The target is an N-acetylmuramoyl-L-alanine amidase from Bacillaceae.

Target sequence: MNYNTIIIEIHYSAASRGYKKGAFQLRGRKPEYVALQFWKQINKELSYRAELEKVIVEGDQDITQLVKELEIEEWNKSMNDNLPF

Starting antibody Fv, with heavy (HC) and light (LC) chains each numbered sequentially: VH: DVQLQESGPSLVKPSQTLSLTCSVTGDSVKNRYWSWIRKFPGNRLEYMGYVLSPNLTIYNPSLKSRISITRDTSKNQYYLDLNSVTTEDTATYYCANYTLNYWGQGTLVTVSA VL: DIVLTQSPATLSVTPGNSVSLSCRASQSVEFFLHWYQQKSHESPRLLIKAASTRMSGIPSRFSGSGSGTDFTLSINSVETEDFGMYFCQQSFTAIDTFGGGTKLEIK

The two are predicted to dock like this:
């Protein structure tokens, strides 16, 4: 497996604004997937609902829309899997 | 509407560098993420790599550091450089966006002595 | 590398009949599987993203299903404009891979 490390910043809002920054190995996955896992970890640690505001990789590239679109697609697939019938 | 157009030589000699340009209209090249794909004789498609930023490029390992994908926001273009080509690099080359829903028309590049 | 195996390699059909095209992945790609049409002398055209999401402007006779390793593109009541090559593509891994294609041709 070829491992590339990237720096991800996530900005979010809840009761107040917050942000987290970390270094991640891609482990053969796409940057927006790794960022979404980071966002899920942040949400898991929060005790309240939060909104994703911005996702920046390598201090430069805004991938916020890619991450949001991925989150929506996962939601859509989860809802379809859980439908009665 | 986003439109992409490939340009560059149609014939390259073995051992030379294949250099292609993708010209983007209808959006700024910095607002999206860009890829190169090639189609070999016999209809096999290969994803070559993409550039998200000057510091974040991801290349197909099969190209073994022969590949470089770069962009020039002032010209609204991005580029493919493939070094040390052989006849096995003969293919139709496509530029496309990262999610592969906008494609150029493709340009056939033949590698021949 | 994730290998995508498409079957059949060629599918001959009379317009008006329905067909199903198969794409099998060598390991799970979850829902990160996409379908393209490519007609002679044209660029690939994205039909279905994320296994089952039909792209805007794609006729409702096209539908996609499956997840994990087994995926199907269905074309209900094939029309003459549907003949051409069909490819699946996965975006689960950092570097995408494509299937070998299915040629849909008139019987």
């Amino acid at each position: 497996m070829n491992y590339n490390t990237i720096i991800i910043e996530i900005h979010y809002s809840a009761a107040s604004r917050g942000y987290k920054k970390g270094a991640f190995q891609l482990r053969g996955r796409k940057p927006e997937y790794v960022a979404l896992q980071f966002w899920k970890q942040i949400n898991k640690e929060l005790s309240y609902r939060a909104e994703l505001e911005k996702v920046i990789v390598e201090g430069d590239q805004d991938i916020t829309q890619l991450v949001k679109e991925l989150e929506i697609e996962e939601w859509n697939k989860s809802m379809n899997d859980n439908l009665p019938f | 509407d986003v439109q992409l157009q490939e340009s560059g030589p149609s014939l390259v000699k073995p051992s030379q560098t294949l250099s292609l340009t993708c010209s983007v209209t209808g959006d700024s090249v910095k607002n999206r993420y860009w890829s190169w794909i090639r189609k070999f004789p016999g209809n096999r498609l290969e994803y070559m790599g993409y550039v998200l930023s000057p510091n974040l490029t991801i290349y197909n390992p099969s190209l073994k550091s022969r590949i470089s994908i770069t962009r020039d926001t002032s010209k609204n273009q991005y580029y493919l450089d493939l070094n040390s080509v052989t006849t096995e690099d003969t293919a139709t080359y496509y530029c496309a966006n990262y999610t592969l829903n906008y494609w150029g028309q493709g340009t056939l590049v033949t590698v021949s002595a | 590398d994730i290998v995508l195996t498409q079957s059949p390699a060629t599918l001959s059909v009379t317009p008006g009949n329905s067909v199903s095209l198969s794409c099998r992945a060598s390991q799970s790609v979850e829902f990160f599987l996409h379908w393209y049409q490519q007609k002679s002398h044209e660029s690939p055209r994205l039909l279905i993203k994320a296994a089952s999401t039909r792209m805007s402007g794609i006729p409702s006779r096209f539908s996609g299903s499956g997840s994990g390793t087994d995926f199907t593109l269905s074309i209900n009541s094939v029309e003459t404009e549907d003949f051409g090559m069909y490819f699946c593509q996965q975006s689960f891994t950092a570097i995408d891979t494509f299937g070998g294609g299915t040629k849909l041709e008139i019987k």

All structures and outcomes below are predictions of a model, and none has been checked by experiment.

The first variant combines LC F31Q in CDR-L1 with LC F92E in CDR-L3, and the calculation strongly disfavors it. In the parent sequence, the best design so far, LC Phe31 lies against target Glu73, Glu74 and Lys77, and LC Phe92 against target Arg29. The variant cannot be placed reliably. Lost aromatic packing is a plausible cause, though neither replacement can be blamed alone.

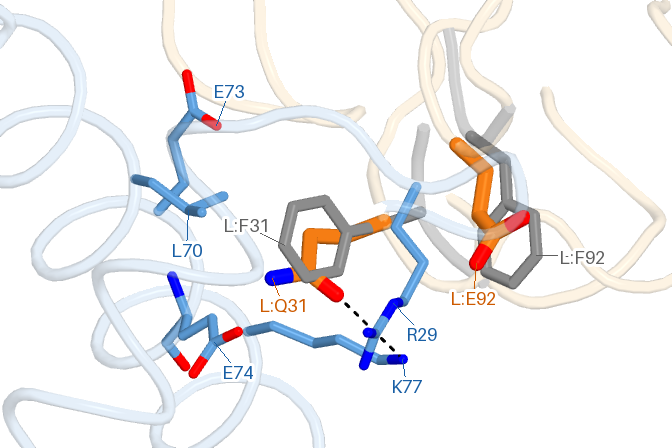
LC F31Q and F92E, with old side chains in gray, new ones in orange, and target Arg29, Leu70, Glu73, Glu74 and Lys77 in blue. Throughout, dashed lines are the polar contacts of just the one model drawn; some don't hold up in repeat predictions, and the text doesn't count them.

HC Y33F, in CDR-H1, is predicted to be advantageous and is carried forward. Removing the hydroxyl gives up a hydrogen bond to the backbone of target Asp62. The ring leaves target Leu66 but stays against Gln61 and Ile63, while HC Tyr98 gains contact with target Lys30. Ring packing appears to matter more here than the hydrogen bond.

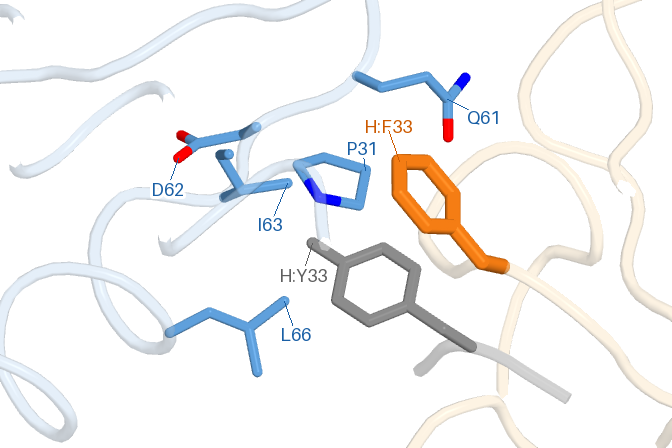
HC Y33F beside target Gln61, Asp62, Ile63 and Leu66.

With LC T53W in CDR-L2 and LC S91K in CDR-L3, the antibody is much less likely to bind, by the model. The tryptophan trades threonine's hydrogen bond to target Glu73 for packing against Ile72 and Glu73, and the backbone hydrogen bond from LC Ala50 to target Lys77 disappears. The new lysine brings positive charge close to target Lys30. Repulsion and lost hydrogen bonds could both contribute.

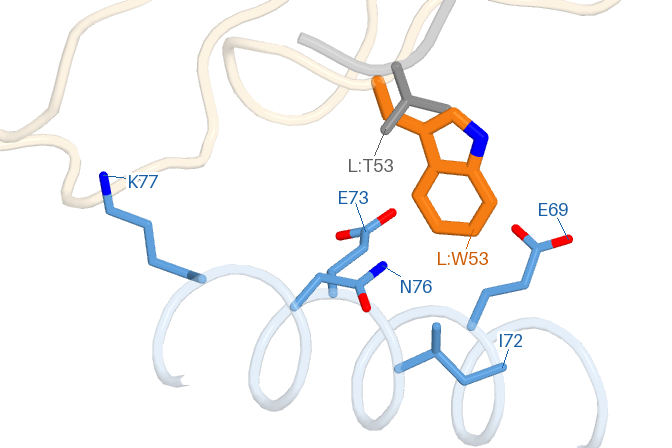
LC T53W with target Ile72, Glu73 and Lys77.

The CDR-H3 replacement HC Y98F is predicted to be severely damaging. HC Tyr98 contacts target Lys30, Glu32 and Leu66 and hydrogen-bonds to Glu32; with phenylalanine, no dependable complex emerges. Since only the hydroxyl is removed, its bond to the glutamate is probably important. The same chemical change can thus have opposite effects at different sites.

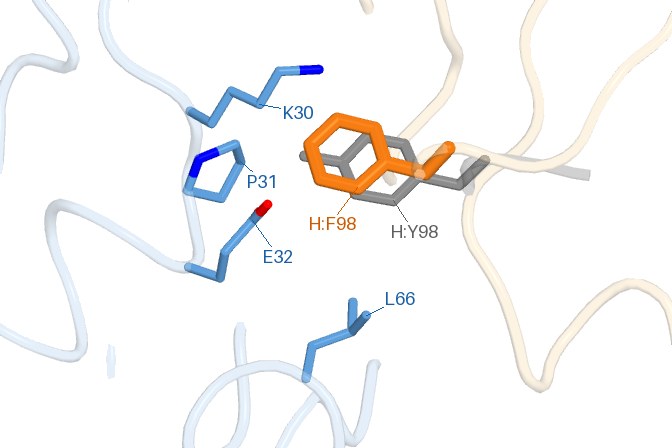
HC Y98F among target Lys30, Pro31, Glu32 and Leu66.

LC A94E, in CDR-L3, is predicted to be tolerated without benefit, so the parent sequence stands. Like alanine, glutamate hydrogen-bonds through its backbone to target Gly28 and Lys30, and it also reaches target Leu26. Bonds made by the main chain can survive a side-chain change, which may explain the tolerance.

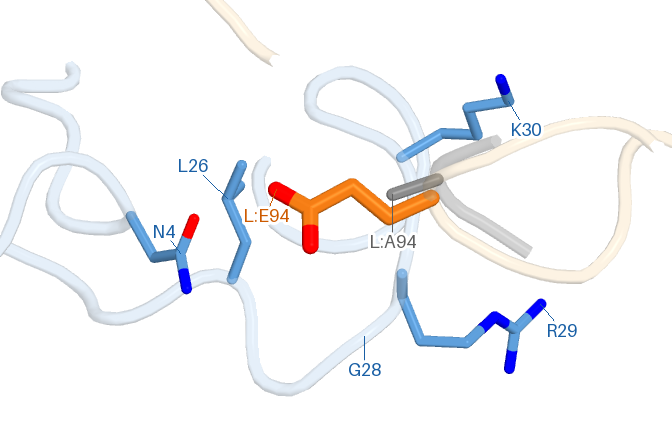
LC A94E near target Leu26, Gly28, Arg29 and Lys30.

Pairing LC F32W in CDR-L1 with the framework replacement LC K49N is heavily disfavored by the calculation. In the parent sequence, LC Phe32 rests on target Leu70, while LC Lys49 only grazes target Glu69 and Glu73. The variant has no trustworthy docked arrangement. The larger ring may fit poorly, or the positive charge near those glutamates may be missed.

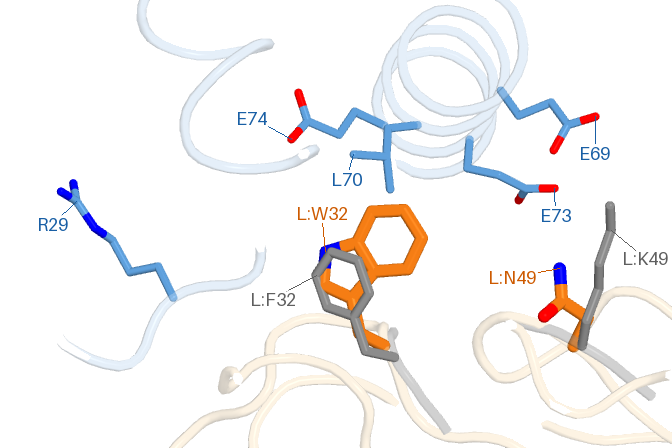
LC F32W and K49N with target Glu69, Leu70 and Glu73.

By the model, LC A50Q in CDR-L2 makes binding less likely. Both residues touch target Glu73, but alanine's backbone hydrogen bond to target Lys77 is absent with glutamine. A small side chain may let this loop approach the target helix more closely, and alanine is retained.

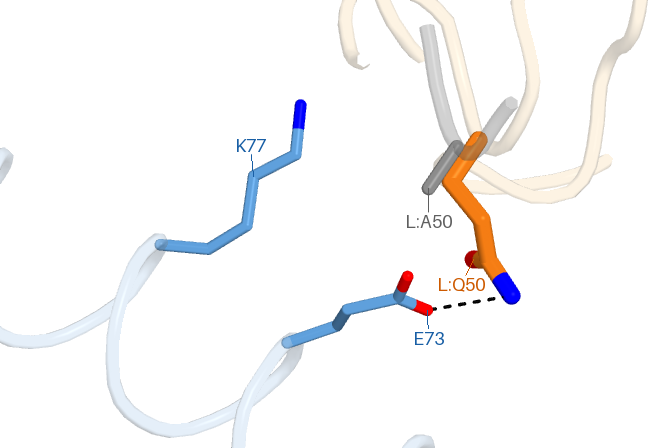
LC A50Q next to target Glu73 and Lys77.

HC L52I, in CDR-H2, is favored by the calculation and enters the parent sequence. Leucine sits against target Pro31, whereas isoleucine only brushes that residue and its surroundings. New contacts appear elsewhere: HC Phe33 with target Val57, HC Ile58 with target Leu26, and LC Ala94 with target Arg29. Moving the side-chain branch nearer the backbone may let the wider interface settle.

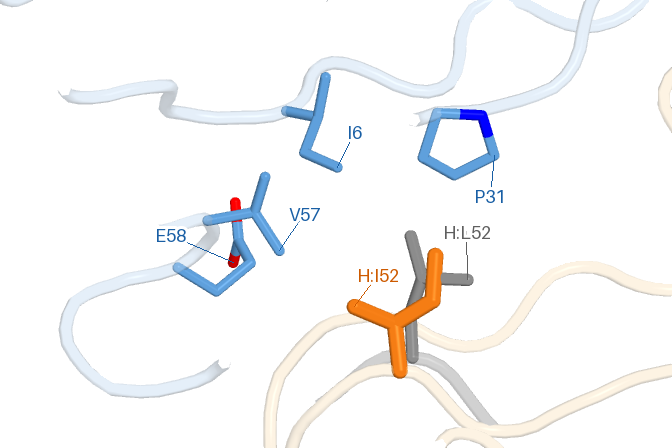
HC L52I amid target Ile6, Pro31, Val57 and Glu58.

The framework variant LC K49R is neutral in the calculation and is not adopted. Arginine forms a salt bridge with target Glu73, which lysine scarcely reaches, and LC Thr93 gains a backbone hydrogen bond to target Lys30. These contacts do not explain the lack of benefit, although salt bridges often do little more than repay the cost of shedding water.

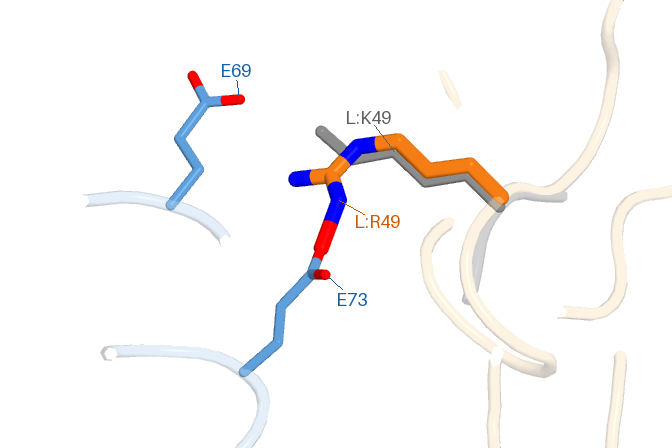
LC K49R with target Glu69 and Glu73.

HC S53L, in CDR-H2, is predicted to be damaging. Serine hydrogen-bonds to target Glu58; leucine touches target Glu58, Asp60 and Gln61 but offers these polar residues no such bond. The contacts gained with HC L52I also vanish. A small polar residue seems better suited to this acidic patch.

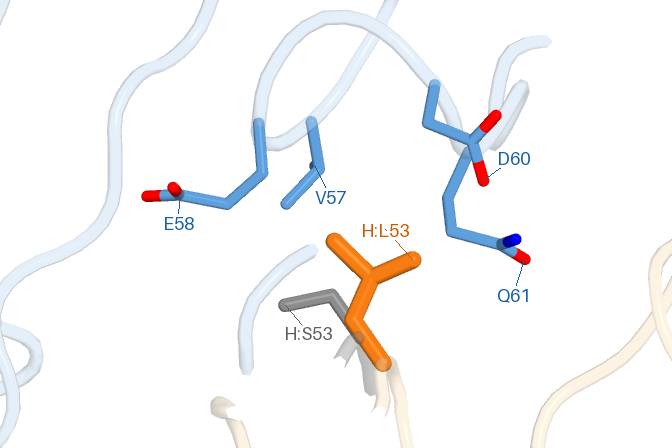
HC S53L beside target Val57, Glu58, Asp60 and Gln61.

A variant carrying the reversion HC F33Y together with LC A94D is far less likely to bind, by the model. Tyrosine recovers its bond to the backbone of target Asp62 but loses phenylalanine's contacts with target Pro31 and Val57. Aspartate keeps alanine's backbone bonds and adds a hydrogen bond to target Asn2, while HC Ser53 loses packing against target Glu58. The earlier preference for phenylalanine suggests that the reversion contributes, but aspartate's share is unknown.

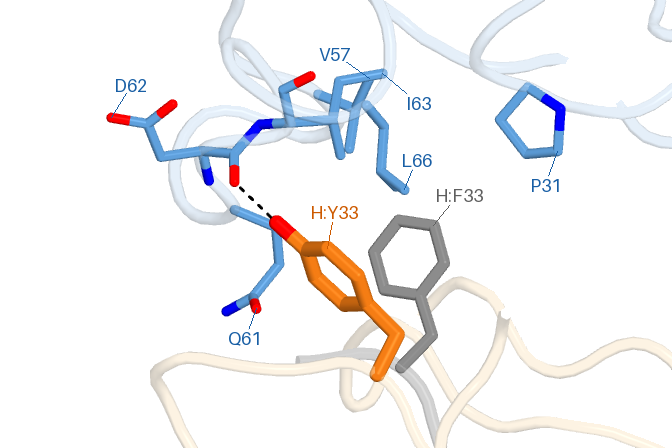
HC F33Y with target Pro31, Val57, Gln61, Asp62 and Ile63.

The calculation disfavors LC F92D in CDR-L3. Phenylalanine lies along target Arg29 and hydrogen-bonds to it through the backbone, whereas aspartate makes only glancing contact with target Gly28 and Arg29. An opposite charge apparently cannot replace the broad surface that a ring offers arginine.

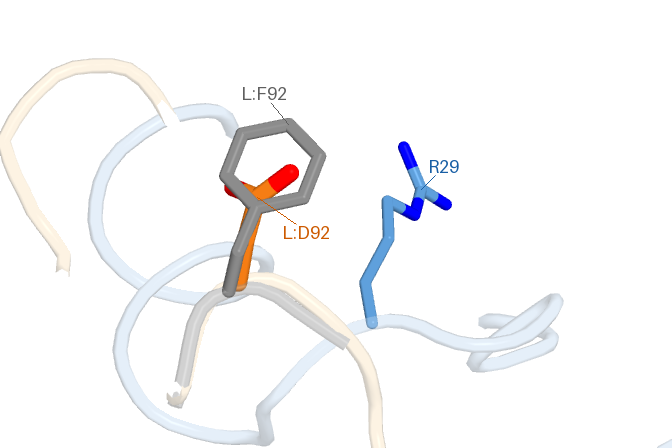
LC F92D next to target Arg29.

Together, HC T57P in CDR-H2 and LC A94G in CDR-L3 make binding more likely, by the model, and both are kept. Proline, like threonine, hardly meets target Asn4. Glycine preserves the backbone bond to target Gly28 but gives up alanine's packing and its bond to target Lys30. HC Ile52 and HC Tyr98 now press against target Pro31, and LC Phe32 reaches target Tyr33, while HC Phe33 and HC Ile58 lose some packing. Altered backbone preferences may reseat the loops, but neither replacement can be credited separately.

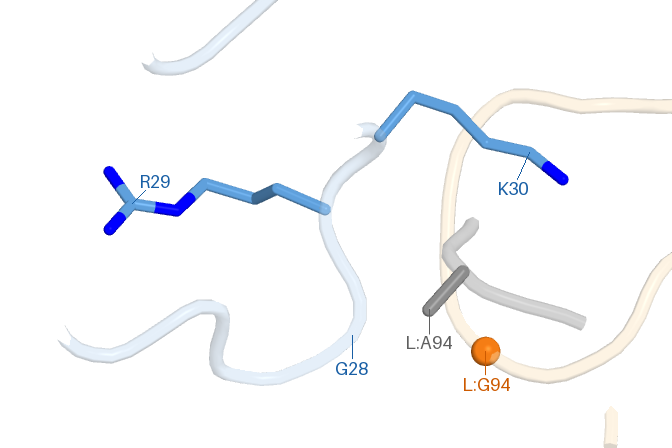
LC A94G alongside target Gly28, Arg29 and Lys30.

HC I52K is predicted to be highly damaging. The parent isoleucine in CDR-H2 nestles against target Ile6 and Pro31, and with lysine the model finds no convincing placement. Burying a charge against this nonpolar patch is the likely difficulty.

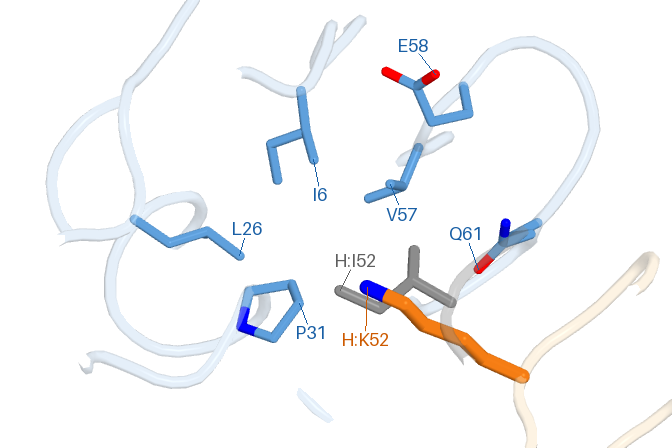
HC I52K among target Ile6, Leu26, Pro31 and Val57.

LC F31Y, in CDR-L1, is predicted to be tolerated but no better, and phenylalanine stays. The parent ring spans target Leu70, Glu73, Glu74 and Lys77, whereas tyrosine keeps only Lys77. The reduced contact does not account for the unchanged outcome, though an aromatic ring near that lysine may suffice.

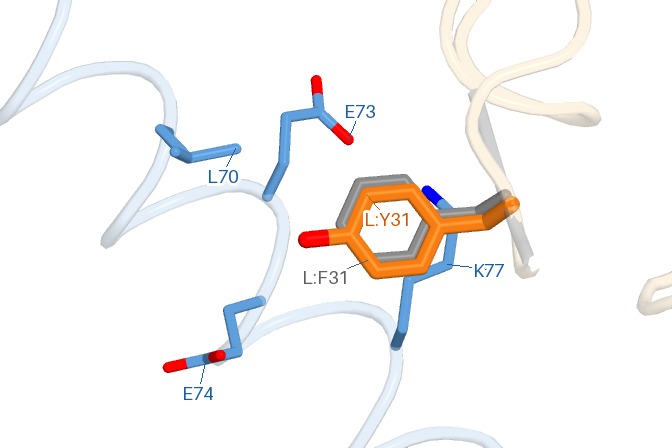
LC F31Y with target Leu70, Glu73, Glu74 and Lys77.

The best design overall carries HC Y33F, HC L52I, HC T57P and LC A94G. The calculation strongly favors it over the starting antibody and predicts its interface with confidence.

Final sequence: VH: DVQLQESGPSLVKPSQTLSLTCSVTGDSVKNRFWSWIRKFPGNRLEYMGYVISPNLPIYNPSLKSRISITRDTSKNQYYLDLNSVTTEDTATYYCANYTLNYWGQGTLVTVSA VL: DIVLTQSPATLSVTPGNSVSLSCRASQSVEFFLHWYQQKSHESPRLLIKAASTRMSGIPSRFSGSGSGTDFTLSINSVETEDFGMYFCQQSFTGIDTFGGGTKLEIK

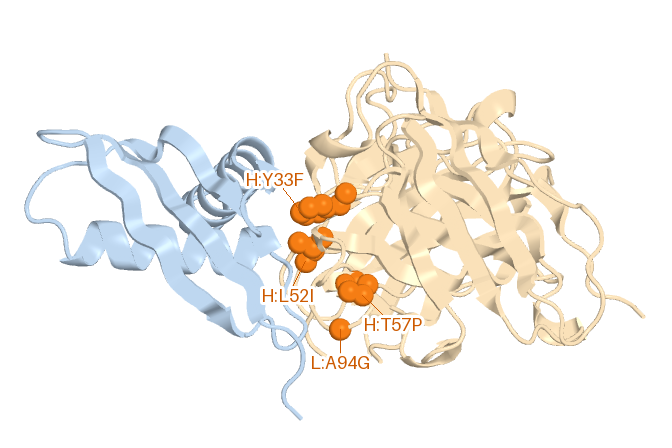
The whole final complex, with the target in pale blue, the antibody in pale orange, and side chains that differ from the start as orange spheres.

Against this target, the predictions favor nonpolar packing supported by well-placed polar bonds. The heavy chain does best with phenylalanine at HC 33 against target Gln61 and Ile63, isoleucine at HC 52 against target Ile6 and Pro31, and hydroxyls at HC Ser53 and HC Tyr98 for target Glu58 and Glu32, respectively. HC Leu56 adds packing and LC Asp96 forms a salt bridge with target Lys30, although neither is varied.

On the light chain, the predictions support aromatic residues at LC 31 and LC 32 facing the target helix around Leu70, a small residue at LC 50, and phenylalanine at LC 92, even though its contact with target Arg29 is not prominent in the final model. LC 94 holds target Gly28 through its backbone, and glycine there is favored in combination with HC Pro57. The case for LC Phe32, for the bond from LC Thr53 to target Glu73, and against positive charge beside target Lys30 rests on paired replacements. The clearest changes to avoid, by the model, are lysine at HC 52, loss of the HC Tyr98 hydroxyl, added bulk at HC 53 or LC 50, and an acidic residue at LC 92.